# An antibody Fv against a MarR family regulator

The target was a DNA-binding transcriptional regulator of the MarR family from Paenibacillus, possibly a single domain of it. The site spanned helices, strands and their connecting loops.

Target sequence: MKTRDAVSLISKIKEKTSRFILTEMTAQGIHDLATSHGDIIYALYNHRRMTMAEIAKKIRKDKSTVTALVDKLVRTGYVAKERDTGDSRIVHVALTAKGEALQPIFEDISQRLLDTFYTDVTDVEKNELLRILIKIHDNF

Starting Fv: VH: QVQLQQSGAEVKKPGSSVKVSCKASGGNFKDSYISWVRQAPGQGLEWMGGIFPINGRANYAQKFQGRVTITADESTSTAYMELSSLRSEDTAVYYCAQLNGNGWALAYWGKGTLVTVSS VL: SYVLTQPPSASGTPGQRVAISCSGSNSNIGKNSIHWYQQLPGAAPKLLIYSNNLRPSGVPDRFSGSNSGTSASLAISRLQSEDEADYYCAADPYRNYRGVFGGGTKVTVL

Predicted complex (target, then binder):
């Protein structure tokens, strides 16, 4: 394998991690949600409330995609929309009790993903990988 | 439209346990969060804990950790709060409350269950 | 942990405006959704305001809420004798889903 293959390999790793997450969500009884829905739910565990713009920035999707994802999460009962108290044009998204109840499942999925991802990867290698990925990320 | 029916008043001796029930009707019990809140005579509201009925995951105020057990039976739409090692300062009205569908506000309240702890 | 502080009492005459503050033990109450509960004498608490400023169906518009980021407030305009009650602010506890109630404010209508 040549160094020029790294771009393709990163893409394949992303595909594998997404498939892993979706498989784990299905096994835990979370059906009909994509990994991007899971990304929104997971972000809300850490931020409690987020605007549509903040979600778009966090998950790196455009506004129309975020709107569709959030509308699905509202219809399935995992999130709710609330208008801002000071500016009614701002809409906040927050987890419902149904969405909050999933936190142990998503934490377990995250842990299993990391365990698989770093199988036979030493702490030194993890730190070096992160350093290299940051350098590459900053070139764009 | 959600109604919460609590079990009746109880008189208990110090060192015993009490288990209060809260039967929900008219809503979506499974997908909600049921809280238990107590109020000692002349005092304010004190959150004790709550439960997600869908998976039985309970959360407790640190003050009550180790003495309170909250459970739910989805098939009967009933939540339970059991408080052990009762003391006279546990004399209070115990409320169950359920969230509205869109947030974390306690929209629906039971009428309360008076628990009196006396020797 | 996290503590919500309210004044122990407030009063007004019929028709006046009364405001009740709710502040957190850290100065960043704006990261929480603040709810307000009314407890009439001898009754269970009733949800009055949720998510800082939203009113449930059936709550009169003379009850309003706000959250400035450092303090939350409940305002009662056009005060009426039936508004004499205890009022509690509450927060959604960060990360732990624990309820946190303020100490309560007794509103007296003179």
């Amino acid at each position: 394998m040549k160094t020029r293959d790294a771009v393709s390999l990163i893409s394949k790793i992303k595909e594998k991690t997404s498939r892993f997450i979706l498989t784990e969500m299905t096994a835990q009884g979370i059906h009909d949600l994509a990994t991007s829905h899971g990304d929104i739910i997971y972000a809300l565990y850490n931020h409690r409330r987020m605007t549509m713009a903040e979600i778009a920035k966090k998950i790196r999707k455009d506004k129309s995609t975020v709107t569709a994802l959030v509308d699905k999460l509202v219809r399935t009962g995992y999130v709710a929309k609330e208008r801002d108290t000071g500016d009614s044009r701002i809409v906040h998204v927050a987890l419902t009790a149904k969405g909050e109840a999933l936190q142990p499942i998503f934490e377990d999925i995250s842990q299993r993903l990391l365990d698989t991802f770093y199988t036979d990867v030493t702490d030194v290698e993890k730190n070096e990988l992160l350093r290299i990925l940051i350098k590459i990320h900053d070139n764009f | 439209q959600v109604q919460l029916q609590q079990s009746g008043a109880e008189v208990k001796k110090p060192g015993s346990s009490v288990k209060v029930s809260c039967k929900a009707s008219g809503g979506n019990f499974k997908d909600s969060y049921i809280s238990w809140v107590r109020q000692a005579p002349g005092q304010g509201l004190e959150w004790m804990g709550g439960i997600f009925p869908i998976n039985g995951r309970a959360n407790y105020a640190q003050k009550f950790q180790g003495r309170v057990t909250i459970t739910a039976d989805e098939s009967t739409s009933t939540a339970y709060m059991e408080l052990s090692s009762l003391r006279s300062e546990d004399t209070a009205v115990y409320y169950c409350a359920q969230l509205n569908g869109n947030g974390w506000a306690l929209a629906y309240w039971g009428k309360g269950t008076l628990v009196t702890v006396s020797s | 942990s996290y503590v919500l502080t309210q004044p122990p009492s407030a009063s007004g005459t019929p028709g006046q405006r009364v405001a009740i503050s709710c502040s957190g033990s850290n100065s960043n109450i704006g990261k929480n959704s603040i709810h307000w509960y009314q407890q009439l004498p001898g009754a269970a608490p009733k949800l009055l305001i949720y998510s800082n400023n939203l009113r449930p169906s059936g709550v009169p518009d003379r009850f309003s809420g706000s959250n400035s980021g450092t303090s939350a407030s409940l305002a009662i305009s056009r005060l009426q004798s039936e508004d004499e009650a205890d009022y509690y602010c509450a927060a959604d506890p960060y990360r732990n889903y624990r309820g946190v109630f303020g100490g309560g404010t007794k509103v007296t209508v003179l």

The structures and binding effects described here were all computed, not measured. Numbering ran sequentially along each chain; binder residues are marked heavy or light, and all others are the target's. Each candidate was compared with the reference, the best design up to then, and its substitutions were kept only if it became the new reference.

## The rim of the site

We began with light N53D + Y94F. Light N53, in CDR-L2, rested on target T85, while light Y94, in CDR-L3, had no steady contact. The pair was predicted to be very harmful, and no reliable pose emerged. A new negative charge near target D84 may have been unwelcome, though the lost tyrosine hydroxyl could also have mattered.

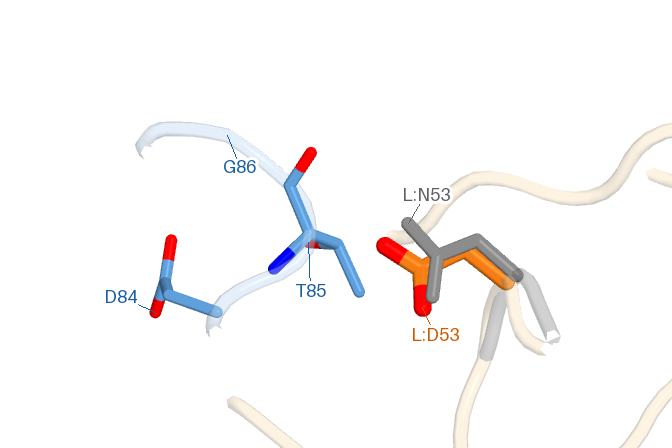
Light N53D near target D84, T85 and G86, with the old side chain gray, the new one orange and target residues blue. Only one of the repeated predictions is pictured each time, with dashes for its possible hydrogen bonds; the text counts only contacts that most of the models share.

Next came heavy S32E + F52I + R57L. Heavy S32, in CDR-H1, grazed target A97. In CDR-H2, heavy F52 lay against A97, E100 and A101, and heavy R57 hydrogen-bonded to the E100 backbone and touched P104. This was predicted to be harmful. The complex could not be placed confidently, perhaps because both a broad ring and a hydrogen-bond donor were gone.

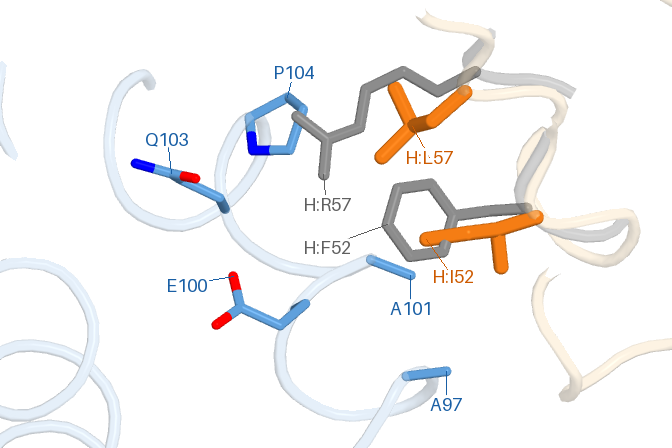
Heavy R57L and F52I beside target A97, E100, A101, Q103 and P104.

Heavy D31G + light P93S changed a CDR-H1 aspartate resting on target K98 and a CDR-L3 proline without steady contact. The prediction was severe harm, with no trustworthy pose. Removing an acid beside a lysine, or loosening either loop, could explain it.

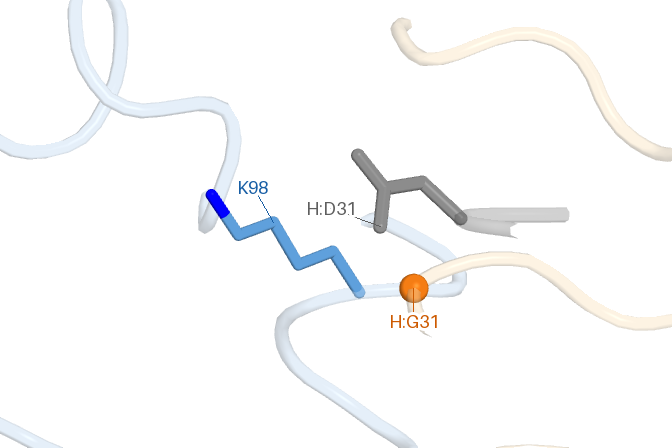
Heavy D31G beside target K98.

## CDR-H3 and its neighbours

In heavy N102P + light S33D + R98I, heavy N102 of CDR-H3 had only brushed target A80 and E82, and light S33 of CDR-L1 had brushed R49 and E82. Light R98 had no steady partner. The combination was predicted to be helpful and became the reference.

Heavy P102 packed against target E82 and A94, light D33 met R48, and light I98 stayed out of contact. Light R95 gained a hydrogen bond to the L44 backbone, while heavy W104 lost L95, T96 and A97. Proline may have stiffened the loop, and aspartate plausibly suited the target's arginines.

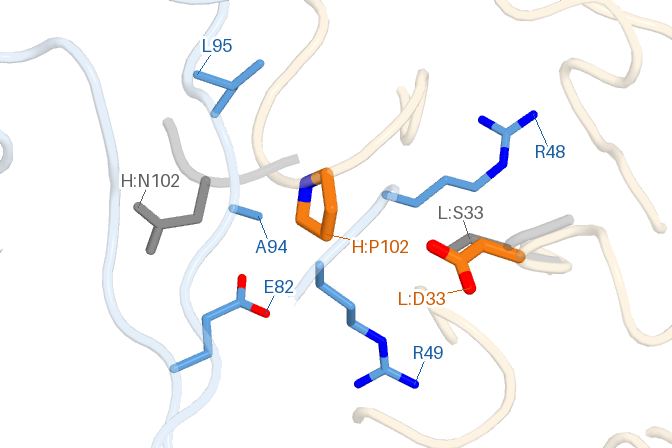
Heavy N102P and light S33D with target R48, R49, E82, A94 and L95.

We then had heavy Y33V + light D92Y. Heavy Y33 skimmed target A97, and the backbone of light D92 hydrogen-bonded to R48. Computation rated this very harmful and gave no dependable pose. Swapping an acid for a bulky ring may have disturbed CDR-L3 beside that arginine.

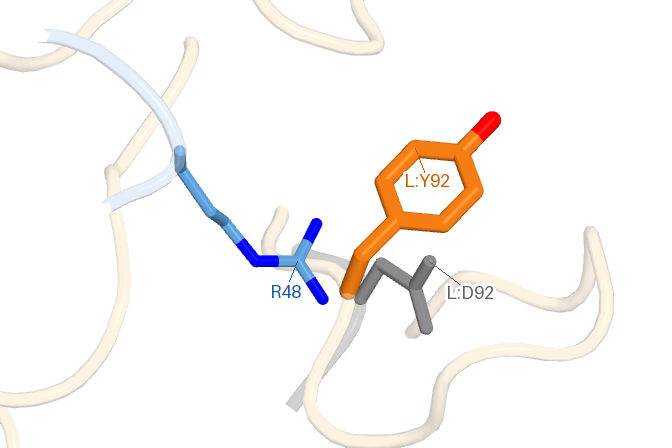
Light D92Y beside target R48.

Heavy G101D + G103Y replaced two CDR-H3 glycines, the first just reaching target L95, the second without steady contact. Predicted to be helpful, this candidate took over as the reference. Heavy D101 lay on target T96 and hydrogen-bonded to the A97 backbone, and heavy Y103 covered E82. The side chains probably filled vacant space and restrained the loop, though their shares could not be separated.

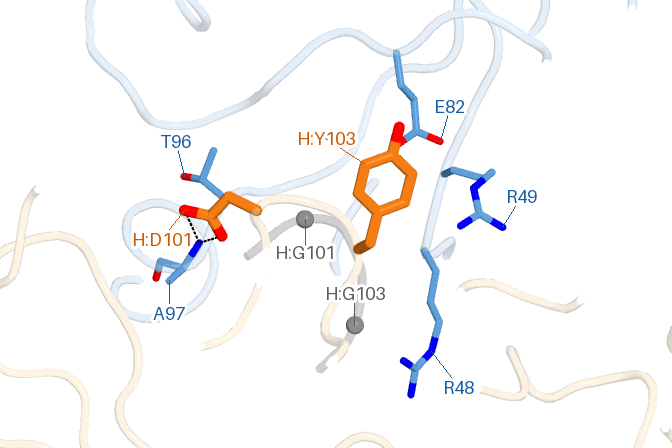
Heavy G101D and G103Y with target R48, R49, E82, T96 and A97.

## Across both chains

Heavy F52G + light L54Y + R95I altered the ring on target A97, E100 and A101, a CDR-L2 leucine on T85, and a CDR-L3 arginine pressed against the like-charged R48. The set was predicted to be strongly harmful, leaving the pose uncertain. Any relief of repulsion was apparently outweighed, possibly by the cavity left by the ring.

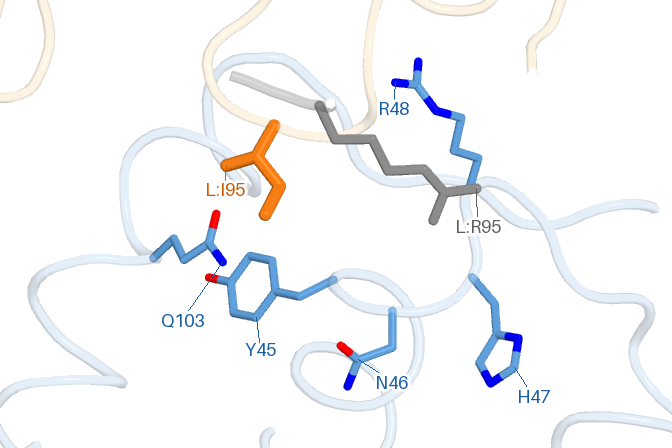
Light R95I near target Y45, N46, H47, R48 and Q103.

Heavy R57Y + light Y97R followed. Heavy R57 held the target E100 backbone and touched P104; light Y97, in CDR-L3, packed on E100 and hydrogen-bonded to it and Q103. The exchange was predicted to be harmful. Heavy Y57 kept only P104, and light R97 found no steady partner. Heavy P102 gained a backbone hydrogen bond to R48, but heavy D31 lost its own to K98. The net loss of polar contacts was a likely cause.

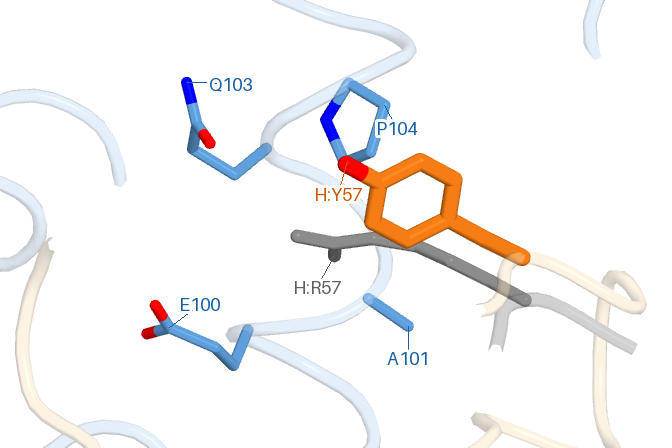
Heavy R57Y beside target E100, A101, Q103 and P104.

Heavy D31F + light D33K removed two acids: heavy D31 touched target K98 and bonded to it backbone to backbone, and light D33 now formed a salt bridge with R49. A very harmful effect was predicted, and no convincing pose remained. Both acids had faced positive residues, which a lysine would probably repel.

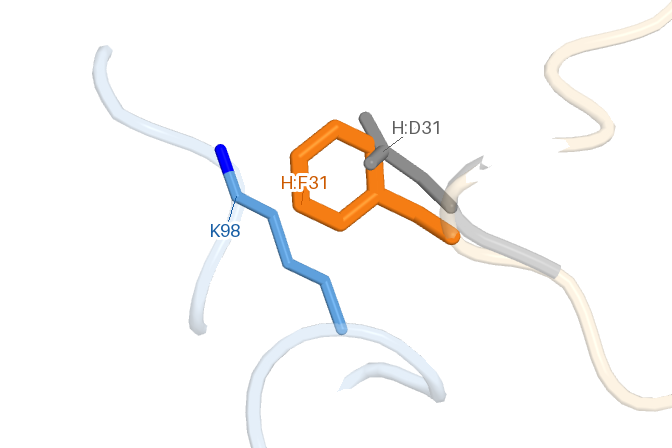
Heavy D31F beside target K98.

With heavy I54P + P102D, the old isoleucine had lightly touched target K98 and A101, and the proline had sat on A80, E82 and A94. This too was predicted to be very harmful, without a reliable pose. Aspartate may have been a poor match for two alanines and a glutamate, or the new proline may have distorted CDR-H2.

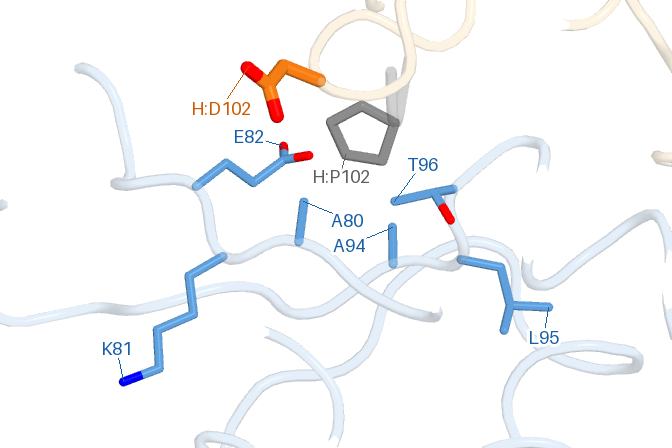
Heavy P102D near target A80, K81, E82, A94, L95 and T96.

Heavy R57Y + light R95V + Y97R revisited the earlier pair facing target E100, also replacing the arginine against R48. Now the predicted harm was large. Light R97 formed a salt bridge with E100, but light V95 had no steady contact, heavy Y57 kept only P104, and the heavy D31 backbone bond disappeared. Since only light R95V distinguished the two candidates, that arginine seemed valuable despite its like-charged neighbour.

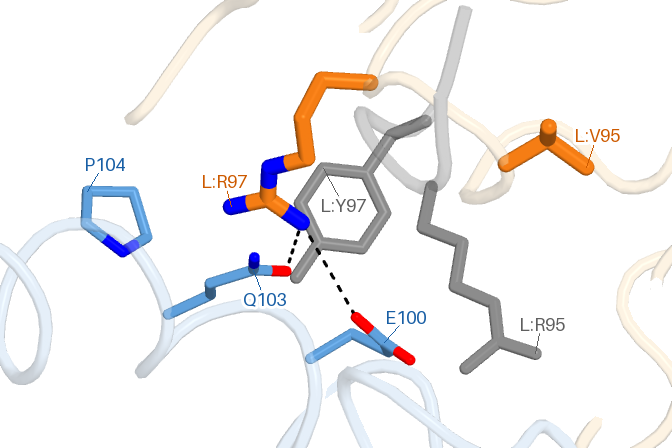
Light Y97R and R95V with target E100, Q103 and P104.

## The target's strands

Heavy R57K + P102Y changed the arginine bonded to the target E100 backbone and the proline on A80, E82 and A94. The candidate was predicted to be very harmful and had no clear pose. Lysine might not have reproduced arginine's reach, and tyrosine might have crowded the strands.

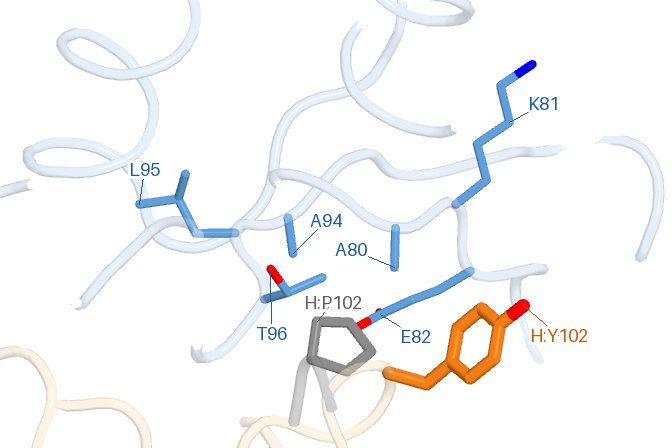
Heavy P102Y near target A80, K81, E82, A94, L95 and T96.

Heavy P102L + Y103L put leucines in place of that proline and the ring on target E82. Again the prediction was severe harm, with the pose unresolved. Hydrophobicity alone apparently could not stand in for their shapes.

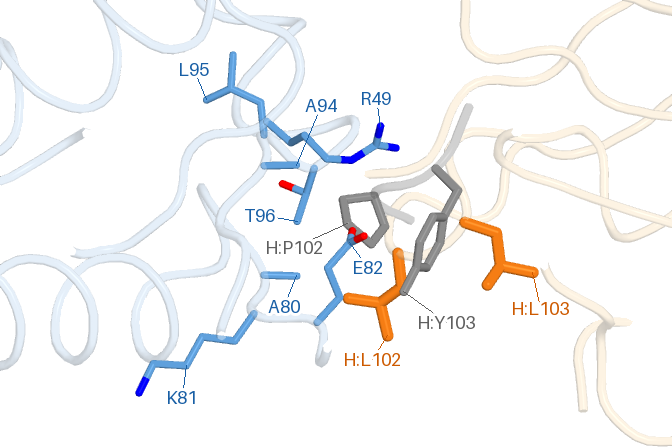
Heavy P102L and Y103L with target R49, A80, K81, E82, A94, L95 and T96.

Heavy P102I + Y103K + light Y97K changed those same positions and the tyrosine bonded to target E100 and Q103. These were predicted to be very harmful together, and no credible pose appeared. Lysines near glutamates could have been attractive, but perhaps could not compensate for a reshaped CDR-H3.

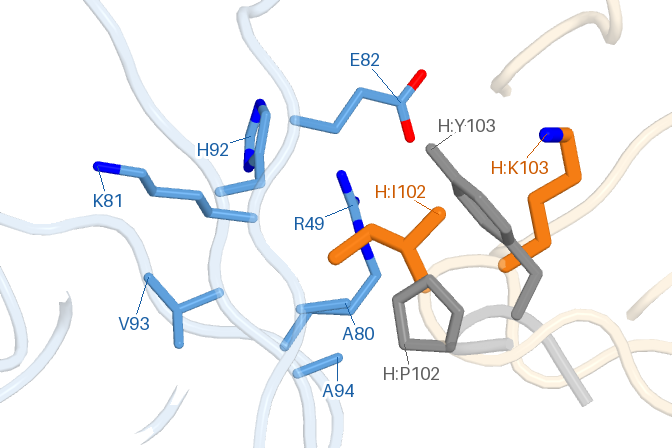
Heavy P102I and Y103K with target R49, A80, K81, E82, H92, V93 and A94.

## The E100 helix and the edge of the site

Heavy N100L + light Y97R paired a CDR-H3 position lacking steady contact with the tyrosine on target E100 and Q103. This was predicted to be helpful and became the reference. Light R97 packed on E100 and formed a salt bridge with it, while light R95 left the like-charged R48. Heavy L100 made no steady contact, so any contribution was probably indirect. Unlike the earlier candidates with light Y97R, this one retained heavy R57, suggesting that context mattered.

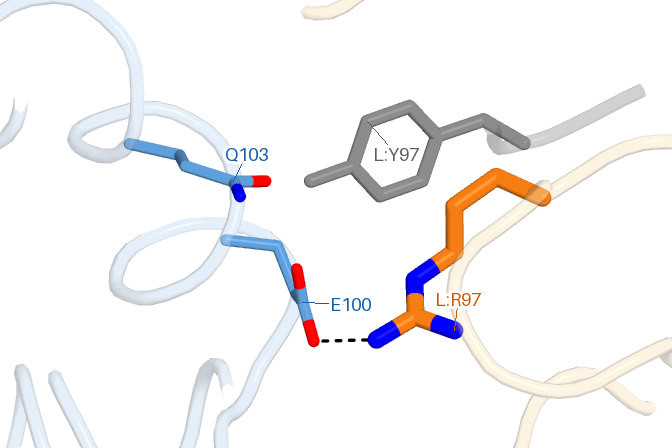
Light Y97R beside target E100 and Q103.

In heavy S32V + light Y50D, the serine had grazed target A97, and the framework tyrosine had hydrogen-bonded to R83. The pair was predicted to be very harmful. Heavy V32 still only grazed A97, and light D50 lost contact, probably being too short. Heavy D31 and Y103 also lost their hydrogen bonds to the K98 and R83 backbones.

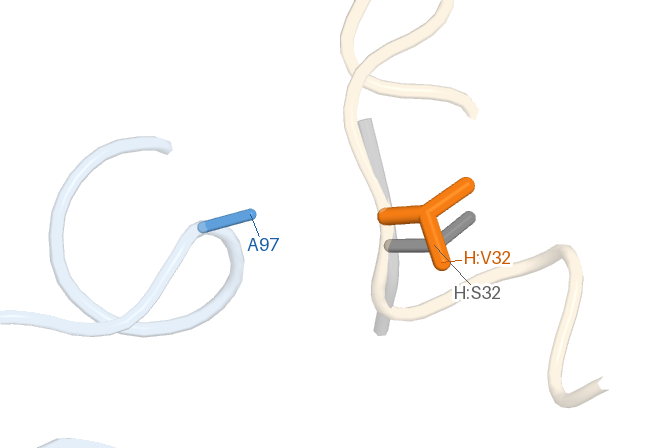
Heavy S32V beside target A97.

## What this target wanted

The best design carried heavy N100L + G101D + N102P + G103Y and light S33D + Y97R + R98I. It was predicted to be far better than the start, with a confidently modelled interface.

Final Fv: VH: QVQLQQSGAEVKKPGSSVKVSCKASGGNFKDSYISWVRQAPGQGLEWMGGIFPINGRANYAQKFQGRVTITADESTSTAYMELSSLRSEDTAVYYCAQLLDPYWALAYWGKGTLVTVSS VL: SYVLTQPPSASGTPGQRVAISCSGSNSNIGKNDIHWYQQLPGAAPKLLIYSNNLRPSGVPDRFSGSNSGTSASLAISRLQSEDEADYYCAADPYRNRIGVFGGGTKVTVL

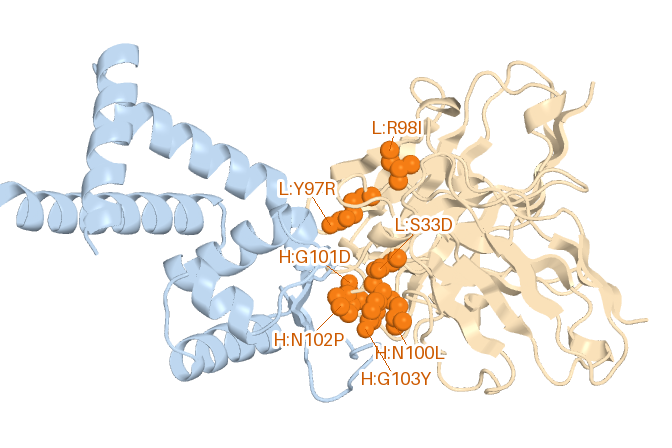
The final complex, with the target pale blue, the binder pale orange and side chains differing from the start as orange spheres.

The predictions favored matched charges: acidic light D33 against target R48 and R49, and basic light R95 and R97 against E100. Along the helix, they favored heavy D31 at K98, an aromatic heavy F52 over A97 and A101, and backbone hydrogen bonds from heavy N55 and R57. In CDR-H3, they favored heavy D101 at T96 and A97, a compact proline at heavy 102 over A80 and A94, and heavy Y103 across E82 and R83. Light Y50 also held R83, and light Y94 lay along N46 to R48.

The predictions disfavored candidates that replaced heavy P102, F52 or R57, removed the acids facing positive residues, or shortened light Y50 or R95. Because substitutions always came in groups, these preferences were firmer for combinations than for single residues.